The target was a nucleotidyltransferase family protein from Alphaproteobacteria.

Target sequence: MPLPQNYIEALGRLGAAFAAYESATGHAAILVGGAAAAIHTDGEFMSADFDVVAGADQAFAEAMSASGFVADDKAVHGMGWYHPAYPAFAVEQVSGGFFDGRGERDRCLRLILQDGASIVLPAVEDMIADRLGQHEIAKGDTAMLEQARALFTLAQDLDATYLRRRISEEGGNPAHLGISEDP

Starting nanobody, numbered sequentially along the chain: QVQLVESGGGLVQAGGSLRLSCAASGFTFSDYNMAWFRRAPGKEREFVAAISSDDRMSYYADSVKGRFTISRDHAKNTVSLQMNSLRPEDTAVYYCAAGRGGRRLIHRTRGYDYWGQGTRVTVSA

Predicted starting complex, target first:
Amino acid sequence: MPLPQNYIEALGRLGAAFAAYESATGHAAILVGGAAAAIHTDGEFMSADFDVVAGADQAFAEAMSASGFVADDKAVHGMGWYHPAYPAFAVEQVSGGFFDGRGERDRCLRLILQDGASIVLPAVEDMIADRLGQHEIAKGDTAMLEQARALFTLAQDLDATYLRRRISEEGGNPAHLGISEDP
Amino acid sequence: QVQLVESGGGLVQAGGSLRLSCAASGFTFSDYNMAWFRRAPGKEREFVAAISSDDRMSYYADSVKGRFTISRDHAKNTVSLQMNSLRPEDTAVYYCAAGRGGRRLIHRTRGYDYWGQGTRVTVSA
């Protein structure tokens, strides 16, 4: 199913913030988590949360403010924002450690929307590893595991060596995908 | 029945531009994601760019961002790749691909059902 139009429009506003951040720092912010899975699967999963990795906290906050986002004083455990035109979609900045020693930047994908907004997405292997790692932390919630399995099924030509490495680095259990820990 | 025919390849000097075109027939063009992949000598086929069936999203490999632009013309059933600021490492055979939307990964070869025969691009130093 195609992504809803209001989701695409909210992504456009987030892309403006990503552009401002990259212009200010020379580094790309990366959209991770459930929204990245939704985009990679063309709406197979839907998430109202946009989780962002950006290593320069002050610069990202400035980029968000300059792009019309408002700080969310009800955000849990970190920096959160929403755009008044799209208040159903929350933006949260998460840890910036994902790519700075773990994920490989040349495997990322750039999404360009019709309005020219640009969003950077992690490789599918990195997303699967992240979802499995999150599942190990919160085993009572199967949503992360279901997303990891769906991505694995759709991406039948994965780099198996890279995937196993990333699962290990995120603390995930590859048995949930039916693959061994041995290379 | 289904045909994808690439054109526009050739020899170009580094820093130059080239526009590839892919004429599509035999399927409902608006139902399909369209993509360009390339294969350099001695390398595996790699993703270059894709455009979603509804034109709302265009996807680019990091190696071509800001230099390449994918577009399509629904009236002519063509997809194009505008390639600017070409580099010798862009030398490859470029393939047009079509895959039905939904339940597919747009940046992977297995997301595409139909493939053209390719057009060669050579970028000289």

All structures and binding changes described here were predicted by computation, not measured.

## Variant 1: G102K+R104N+L105W

In the binder's CDR3, L105 rested against target H40, V124, L154 and A155. G102 grazed target D42, and R104 grazed target H40 and L154. The G102K+R104N+L105W variant was predicted to bind far worse than the starting design, which remained the parent sequence. The model could not place the variant reliably. Crowding by tryptophan was a plausible cause, although the three mutations were not separated.

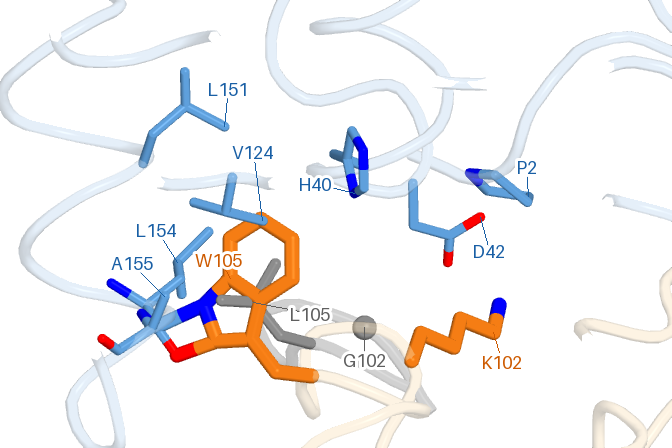
L105W and G102K near target H40, D42, V124 and L154, with old side chains in gray, new ones in orange and target residues in blue. Throughout, dashed lines are the polar contacts of just the one model drawn; the text follows the consensus of the predictions, so the two can differ.

## Variant 2: G101S+I106H+H107S

Binder G101 and I106 had no consistent contact with the target, while H107 lay against target H40 and L109. The modeled complex suggested that G101S+I106H+H107S tightened binding, and this variant became the parent sequence. S101 still lacked a steady partner, H106 brushed target D42, and S107 kept only the contact with target L109. Binder D55 lost its backbone hydrogen bond to target Q114. These contacts did not explain the gain.

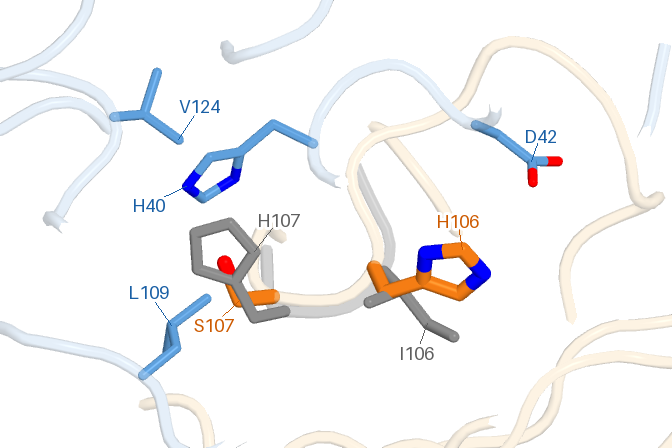
H107S and I106H beside target H40, D42, L109 and V124.

## Variant 3: L105W

L105W, now on its own, enlarged the leucine seated among target H40, V124, L154 and A155. Its computed effect on binding was strongly unfavorable, and leucine was retained. No dependable binding geometry emerged. This largely nonpolar site probably accommodated leucine but had too little room for a rigid indole ring, which could also account for variant 1.

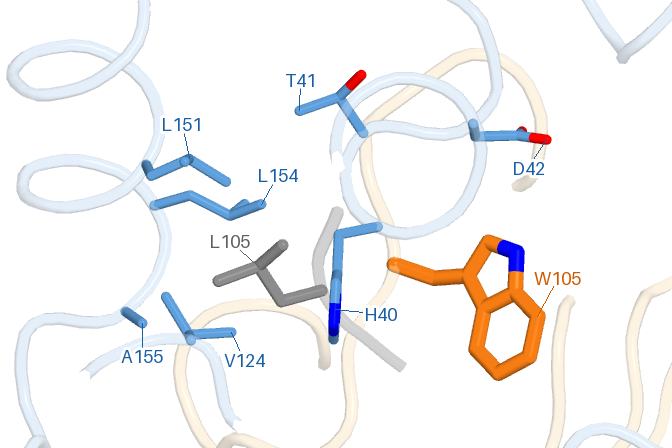
L105W among target H40, V124, L151, L154 and A155.

## Variant 4: R104I

R104I replaced a CDR3 arginine that made only glancing contact with target H40. Binding was expected to fall sharply relative to the parent sequence, so R104 stayed. The variant's placement was uncertain, and so faint a contact did not explain the loss. The β-branched isoleucine may have disturbed the loop, or the positive charge may have mattered near acidic target residues.

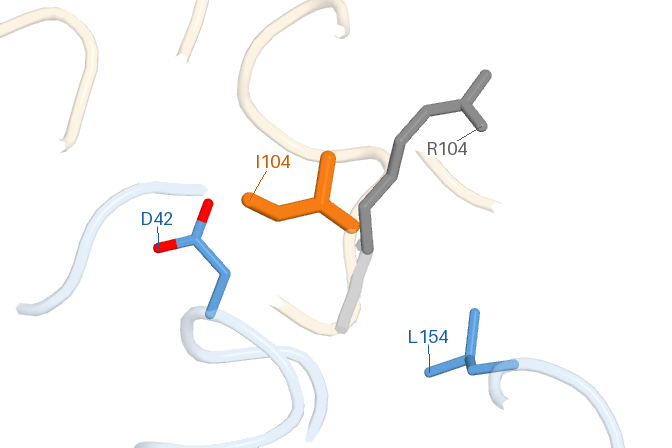
R104I with target D42 and L154.

## Variant 5: R56L

In CDR2, R56 hydrogen-bonded to target Q5 and the backbone of target L3, and its own backbone paired with that of target Q114. The R56L variant was predicted to bind much more weakly than the parent sequence and was dropped. Its contacts could not be assigned with confidence. A leucine side chain cannot donate hydrogen bonds, so the loss of arginine's polar contacts was a likely cause.

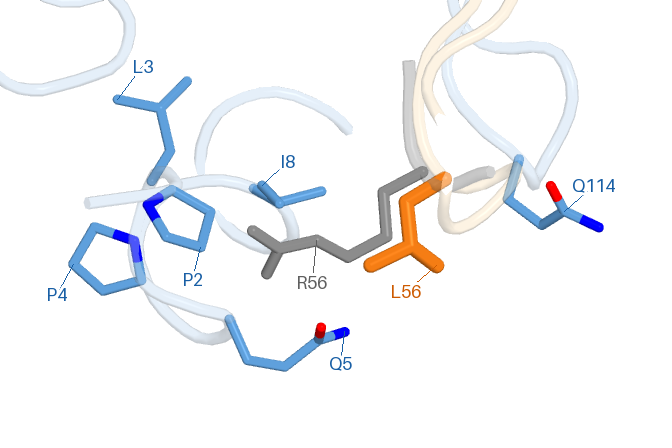
R56L near target L3, Q5, I8 and Q114.

## Variant 6: T109H

Binder T109, in CDR3, made a backbone hydrogen bond with target D157. Modeling suggested that T109H greatly loosened binding, and the parent sequence was kept. The model settled on no clear arrangement of the two proteins. Histidine could in principle make the same backbone bond, so threonine may have served to hold the loop in a suitable shape.

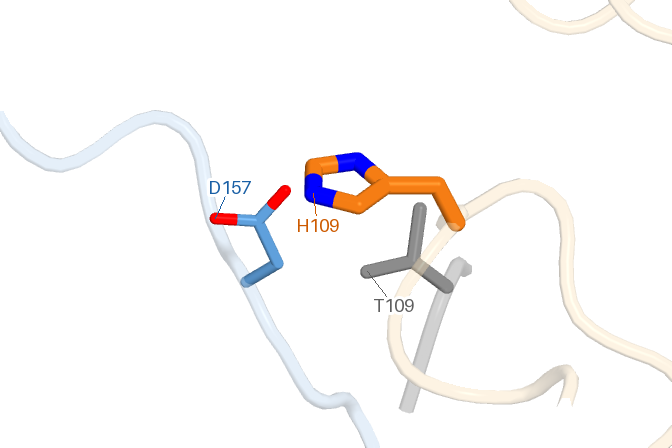
T109H beside target D157.

## Variant 7: S58L

S58L altered a CDR2 residue whose main chain hydrogen-bonded to that of I112, in a target strand. The predicted effect on binding was highly unfavorable, and the mutation was not carried forward. No trustworthy complex was obtained. Backbone pairing requires the chains to approach closely, which a bulkier side chain may have hindered.

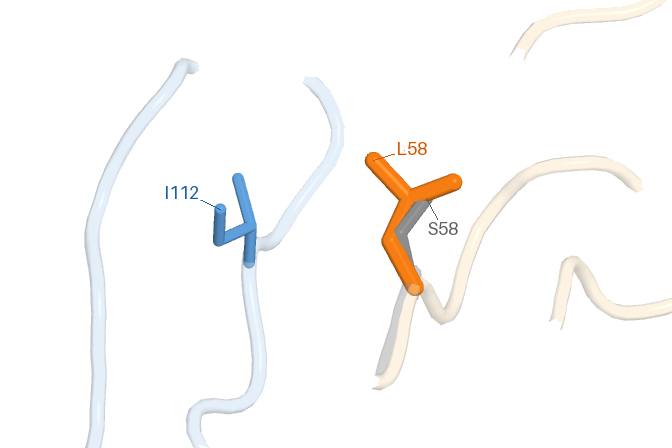
S58L beside target I112.

## Variant 8: M57D+S58R+R103S

Binder M57 nestled against target L3, I8, L111 and L113, S58 paired with target I112, and R103 formed a salt bridge with target E44. With M57D+S58R+R103S, binding was expected to decrease steeply, so the parent sequence stood. The binding mode was unresolved. A carboxylate among hydrocarbon side chains, added bulk at position 58 and a missing salt bridge could each have contributed.

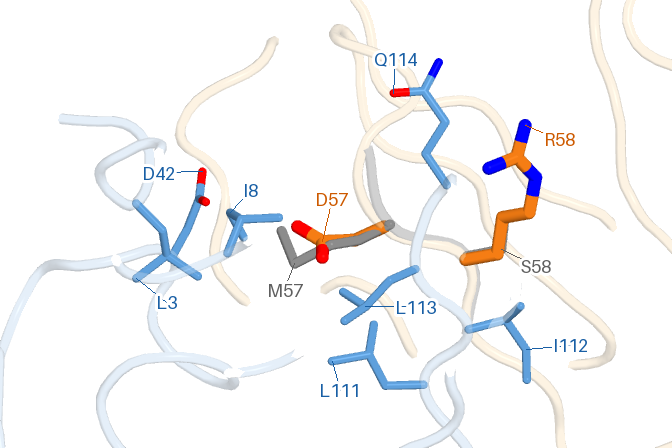
M57D and S58R laid onto the parent's pose, near target L3, I8, L111, I112 and L113.

## Variant 9: T109A

T109A shortened the binder threonine that shared a backbone hydrogen bond with target D157. This variant was predicted to bind far less well than the parent sequence and was set aside. It had no well-defined position on the target. Since both histidine and alanine fared poorly, excess bulk alone was an unlikely explanation. Threonine's hydroxyl or branched shape probably mattered.

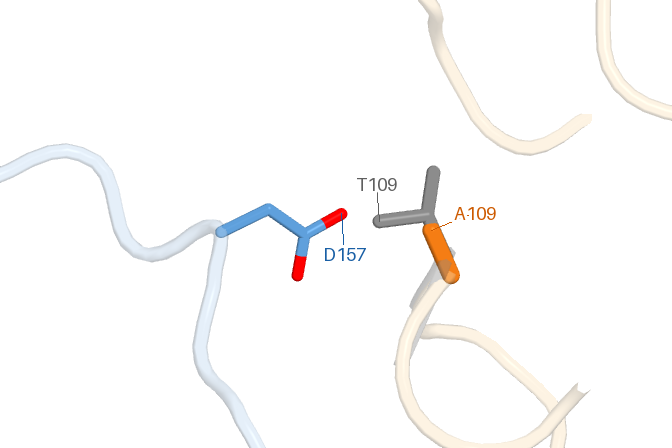
T109A beside target D157.

## Variant 10: G102K+H106Y+R108H

Binder G102 and H106 lightly touched target D42, while R108 formed a salt bridge with target E125 and leaned on target D157. The model indicated that G102K+H106Y+R108H severely loosened binding, leaving the parent sequence in place. New contacts could not be read reliably. Histidine, shorter and mostly uncharged, would probably replace arginine poorly between two acidic residues, though the other mutations may have shared the blame.

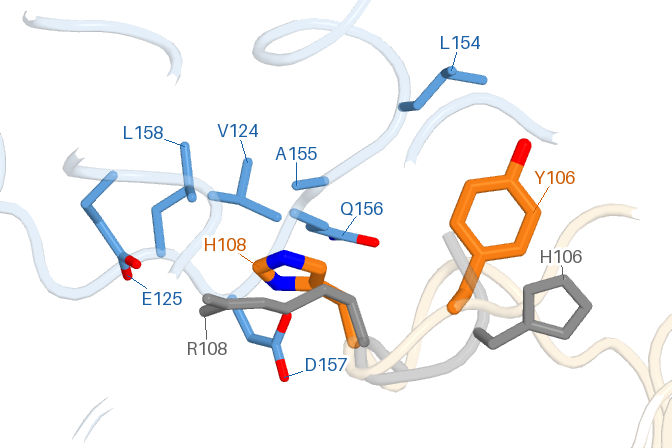
R108H and H106Y superimposed on the parent's pose, with target V124, E125, L154 and D157.

## Variant 11: R110T

R110T replaced a CDR3 arginine that hydrogen-bonded to the backbone of target T153 and lay against target L154 and Q156. The computed effect on binding was strongly favorable, and the variant became the parent sequence.

T110 hydrogen-bonded to the backbone of target L154 and still touched Q156. Elsewhere, binder N33 gained a hydrogen bond to target D42, and binder Y59 gained one to the backbone of target I39 along with a contact to target L121. Binder K65 lost a salt bridge with target E22. The compact threonine may have let the whole binder settle more snugly.

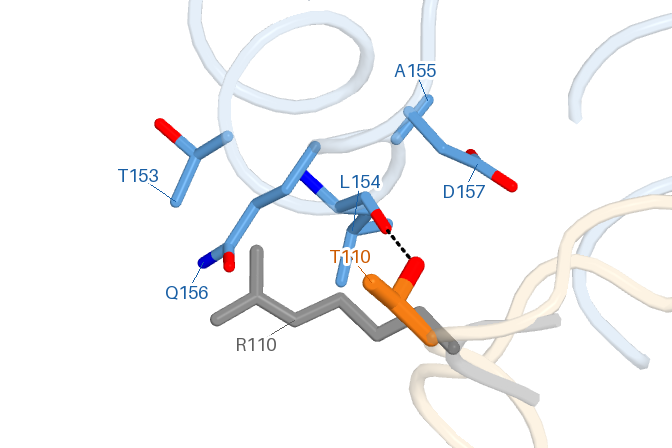
R110T along the target segment from T153 to D157.

## Variant 12: M57L+S58P+Y59A

In CDR2, M57 contacted target L3, I8 and L111, and S58 paired with target I112. Y59 lay against target I39, L111 and L121 and hydrogen-bonded to the I39 backbone. The M57L+S58P+Y59A variant was predicted to bind far worse than the parent sequence and was discarded. No convincing interface was found. Proline lacks the amide hydrogen used in strand pairing, and alanine lacks tyrosine's ring and hydroxyl. Both were plausible liabilities, but no mutation was isolated.

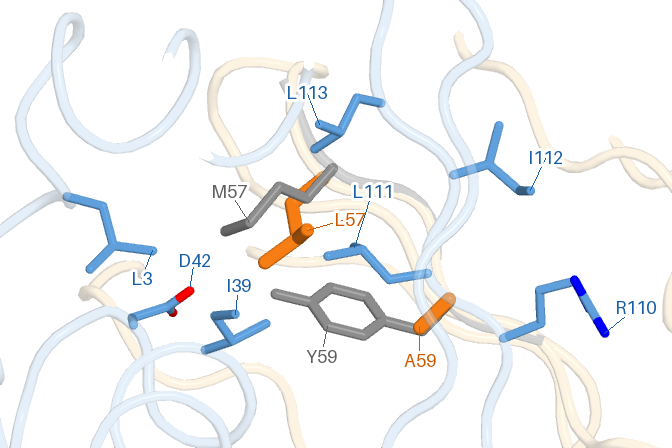
Y59A and M57L laid onto the parent's pose, near target L3, I39 and L111.

## Variant 13: H106I

H106I restored the starting residue at this CDR3 position. In the parent sequence, H106 touched target H40 and D42, pairing backbones with the former and hydrogen-bonding to the latter. The modeled complex suggested that H106I tightened binding, and the mutation was carried forward.

I106 kept the backbone bond to target H40 and rested on target D42 without hydrogen-bonding to it. Binder Y59 lost its contact with target L121. The contacts offered no clear reason for the gain, though isoleucine may have favored a suitable backbone shape. The result hinted that variant 2 owed its advantage to G101S, H107S or both, although the background had since changed.

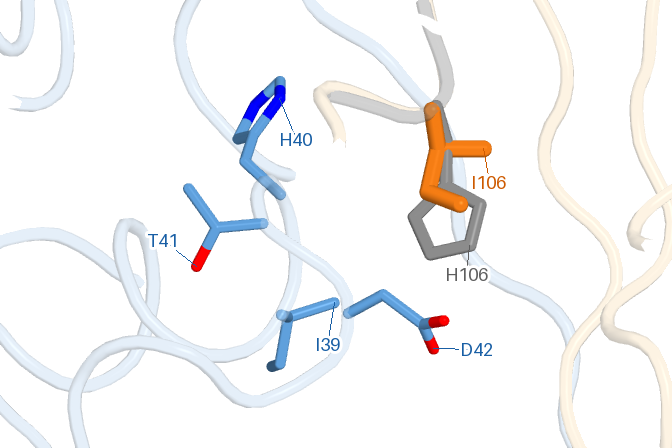
H106I beside target I39, H40, T41 and D42.

## Variant 14: R56E+G102P+T110R

Binder R56 hydrogen-bonded to target L3, Q5 and Q114 and touched I8. G102 now made a backbone hydrogen bond with target D42, and T110 engaged target L154 and Q156. The predicted effect of R56E+G102P+T110R was very unfavorable for binding, and the parent sequence was retained. The variant's orientation was uncertain. Removing R56 and undoing R110T were both likely costs, given variants 5 and 11, and proline may also have strained CDR3.

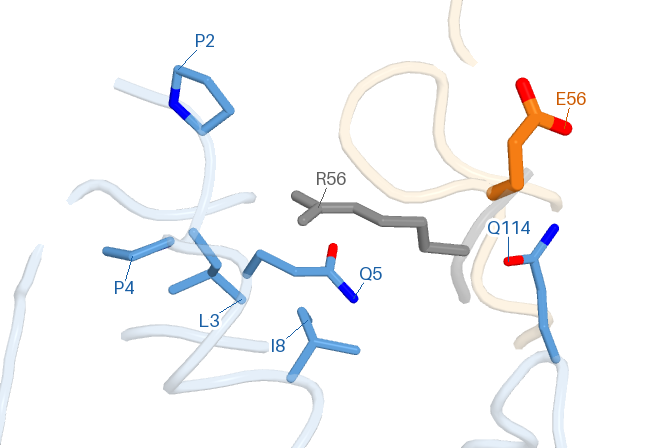
R56E overlaid on the parent's pose, near target L3, Q5, I8 and Q114.

## Variant 15: S58P+G102R+R108Y

Binder S58 and G102 made backbone hydrogen bonds with target I112 and D42, respectively, while R108 paired its charge with target E125 and touched D157. With S58P+G102R+R108Y, binding was expected to drop far below that of the parent sequence, and the variant was not kept. No reliable structure of the complex resulted. Disrupted strand pairing, reduced loop flexibility and a lost salt bridge were all possible causes.

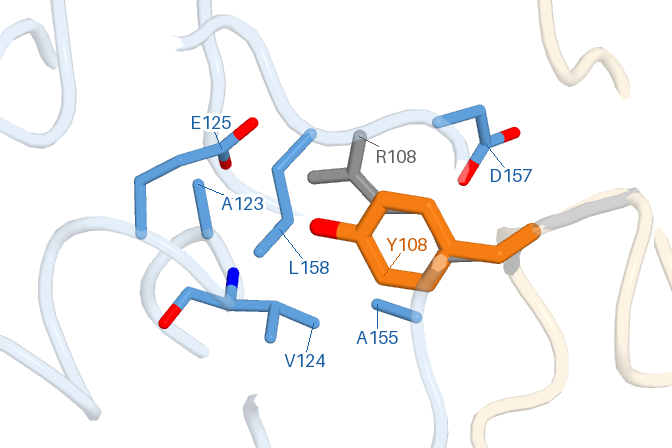
R108Y laid onto the parent's pose, near target V124, E125 and D157.

## What the predictions favored

The best design was variant 13, which carried G101S+H107S+R110T relative to the start and was predicted to bind far better, with a confidently modeled interface.

Final sequence: QVQLVESGGGLVQAGGSLRLSCAASGFTFSDYNMAWFRRAPGKEREFVAAISSDDRMSYYADSVKGRFTISRDHAKNTVSLQMNSLRPEDTAVYYCAAGRSGRRLISRTTGYDYWGQGTRVTVSA

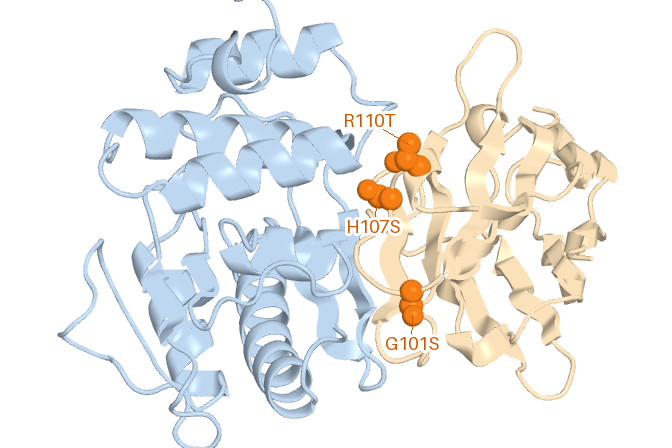
The whole final complex, with the target in pale blue, the binder in pale orange and side chains that differ from the start as orange spheres.

The predictions favored a binder that paired backbones with the target, through R56, S58 and Y60 opposite target Q114, I112 and R110. Along this stretch they favored a long hydrogen-bond donor at binder position 56 and a small residue at 58. Nonpolar M57 and aromatic Y59 covered target L3, I8, I39 and L111, although neither was mutated alone.

In CDR3, the favored residues were leucine at 105 for the site around target V124 and L154, isoleucine over histidine at 106, and threonines at 109 and 110 beside target L154 to D157. Binder R103 and R108 complemented target E44 and E125, and arginine was preferred to isoleucine at 104 despite its scant contact.

The predictions argued against extra bulk at binder positions 58 and 105, removal of R56, R104 or T109, and arginine at 110. Charge at 57, proline at 58 and replacement of G102 or R108 also looked risky, but that evidence came only from combined mutations.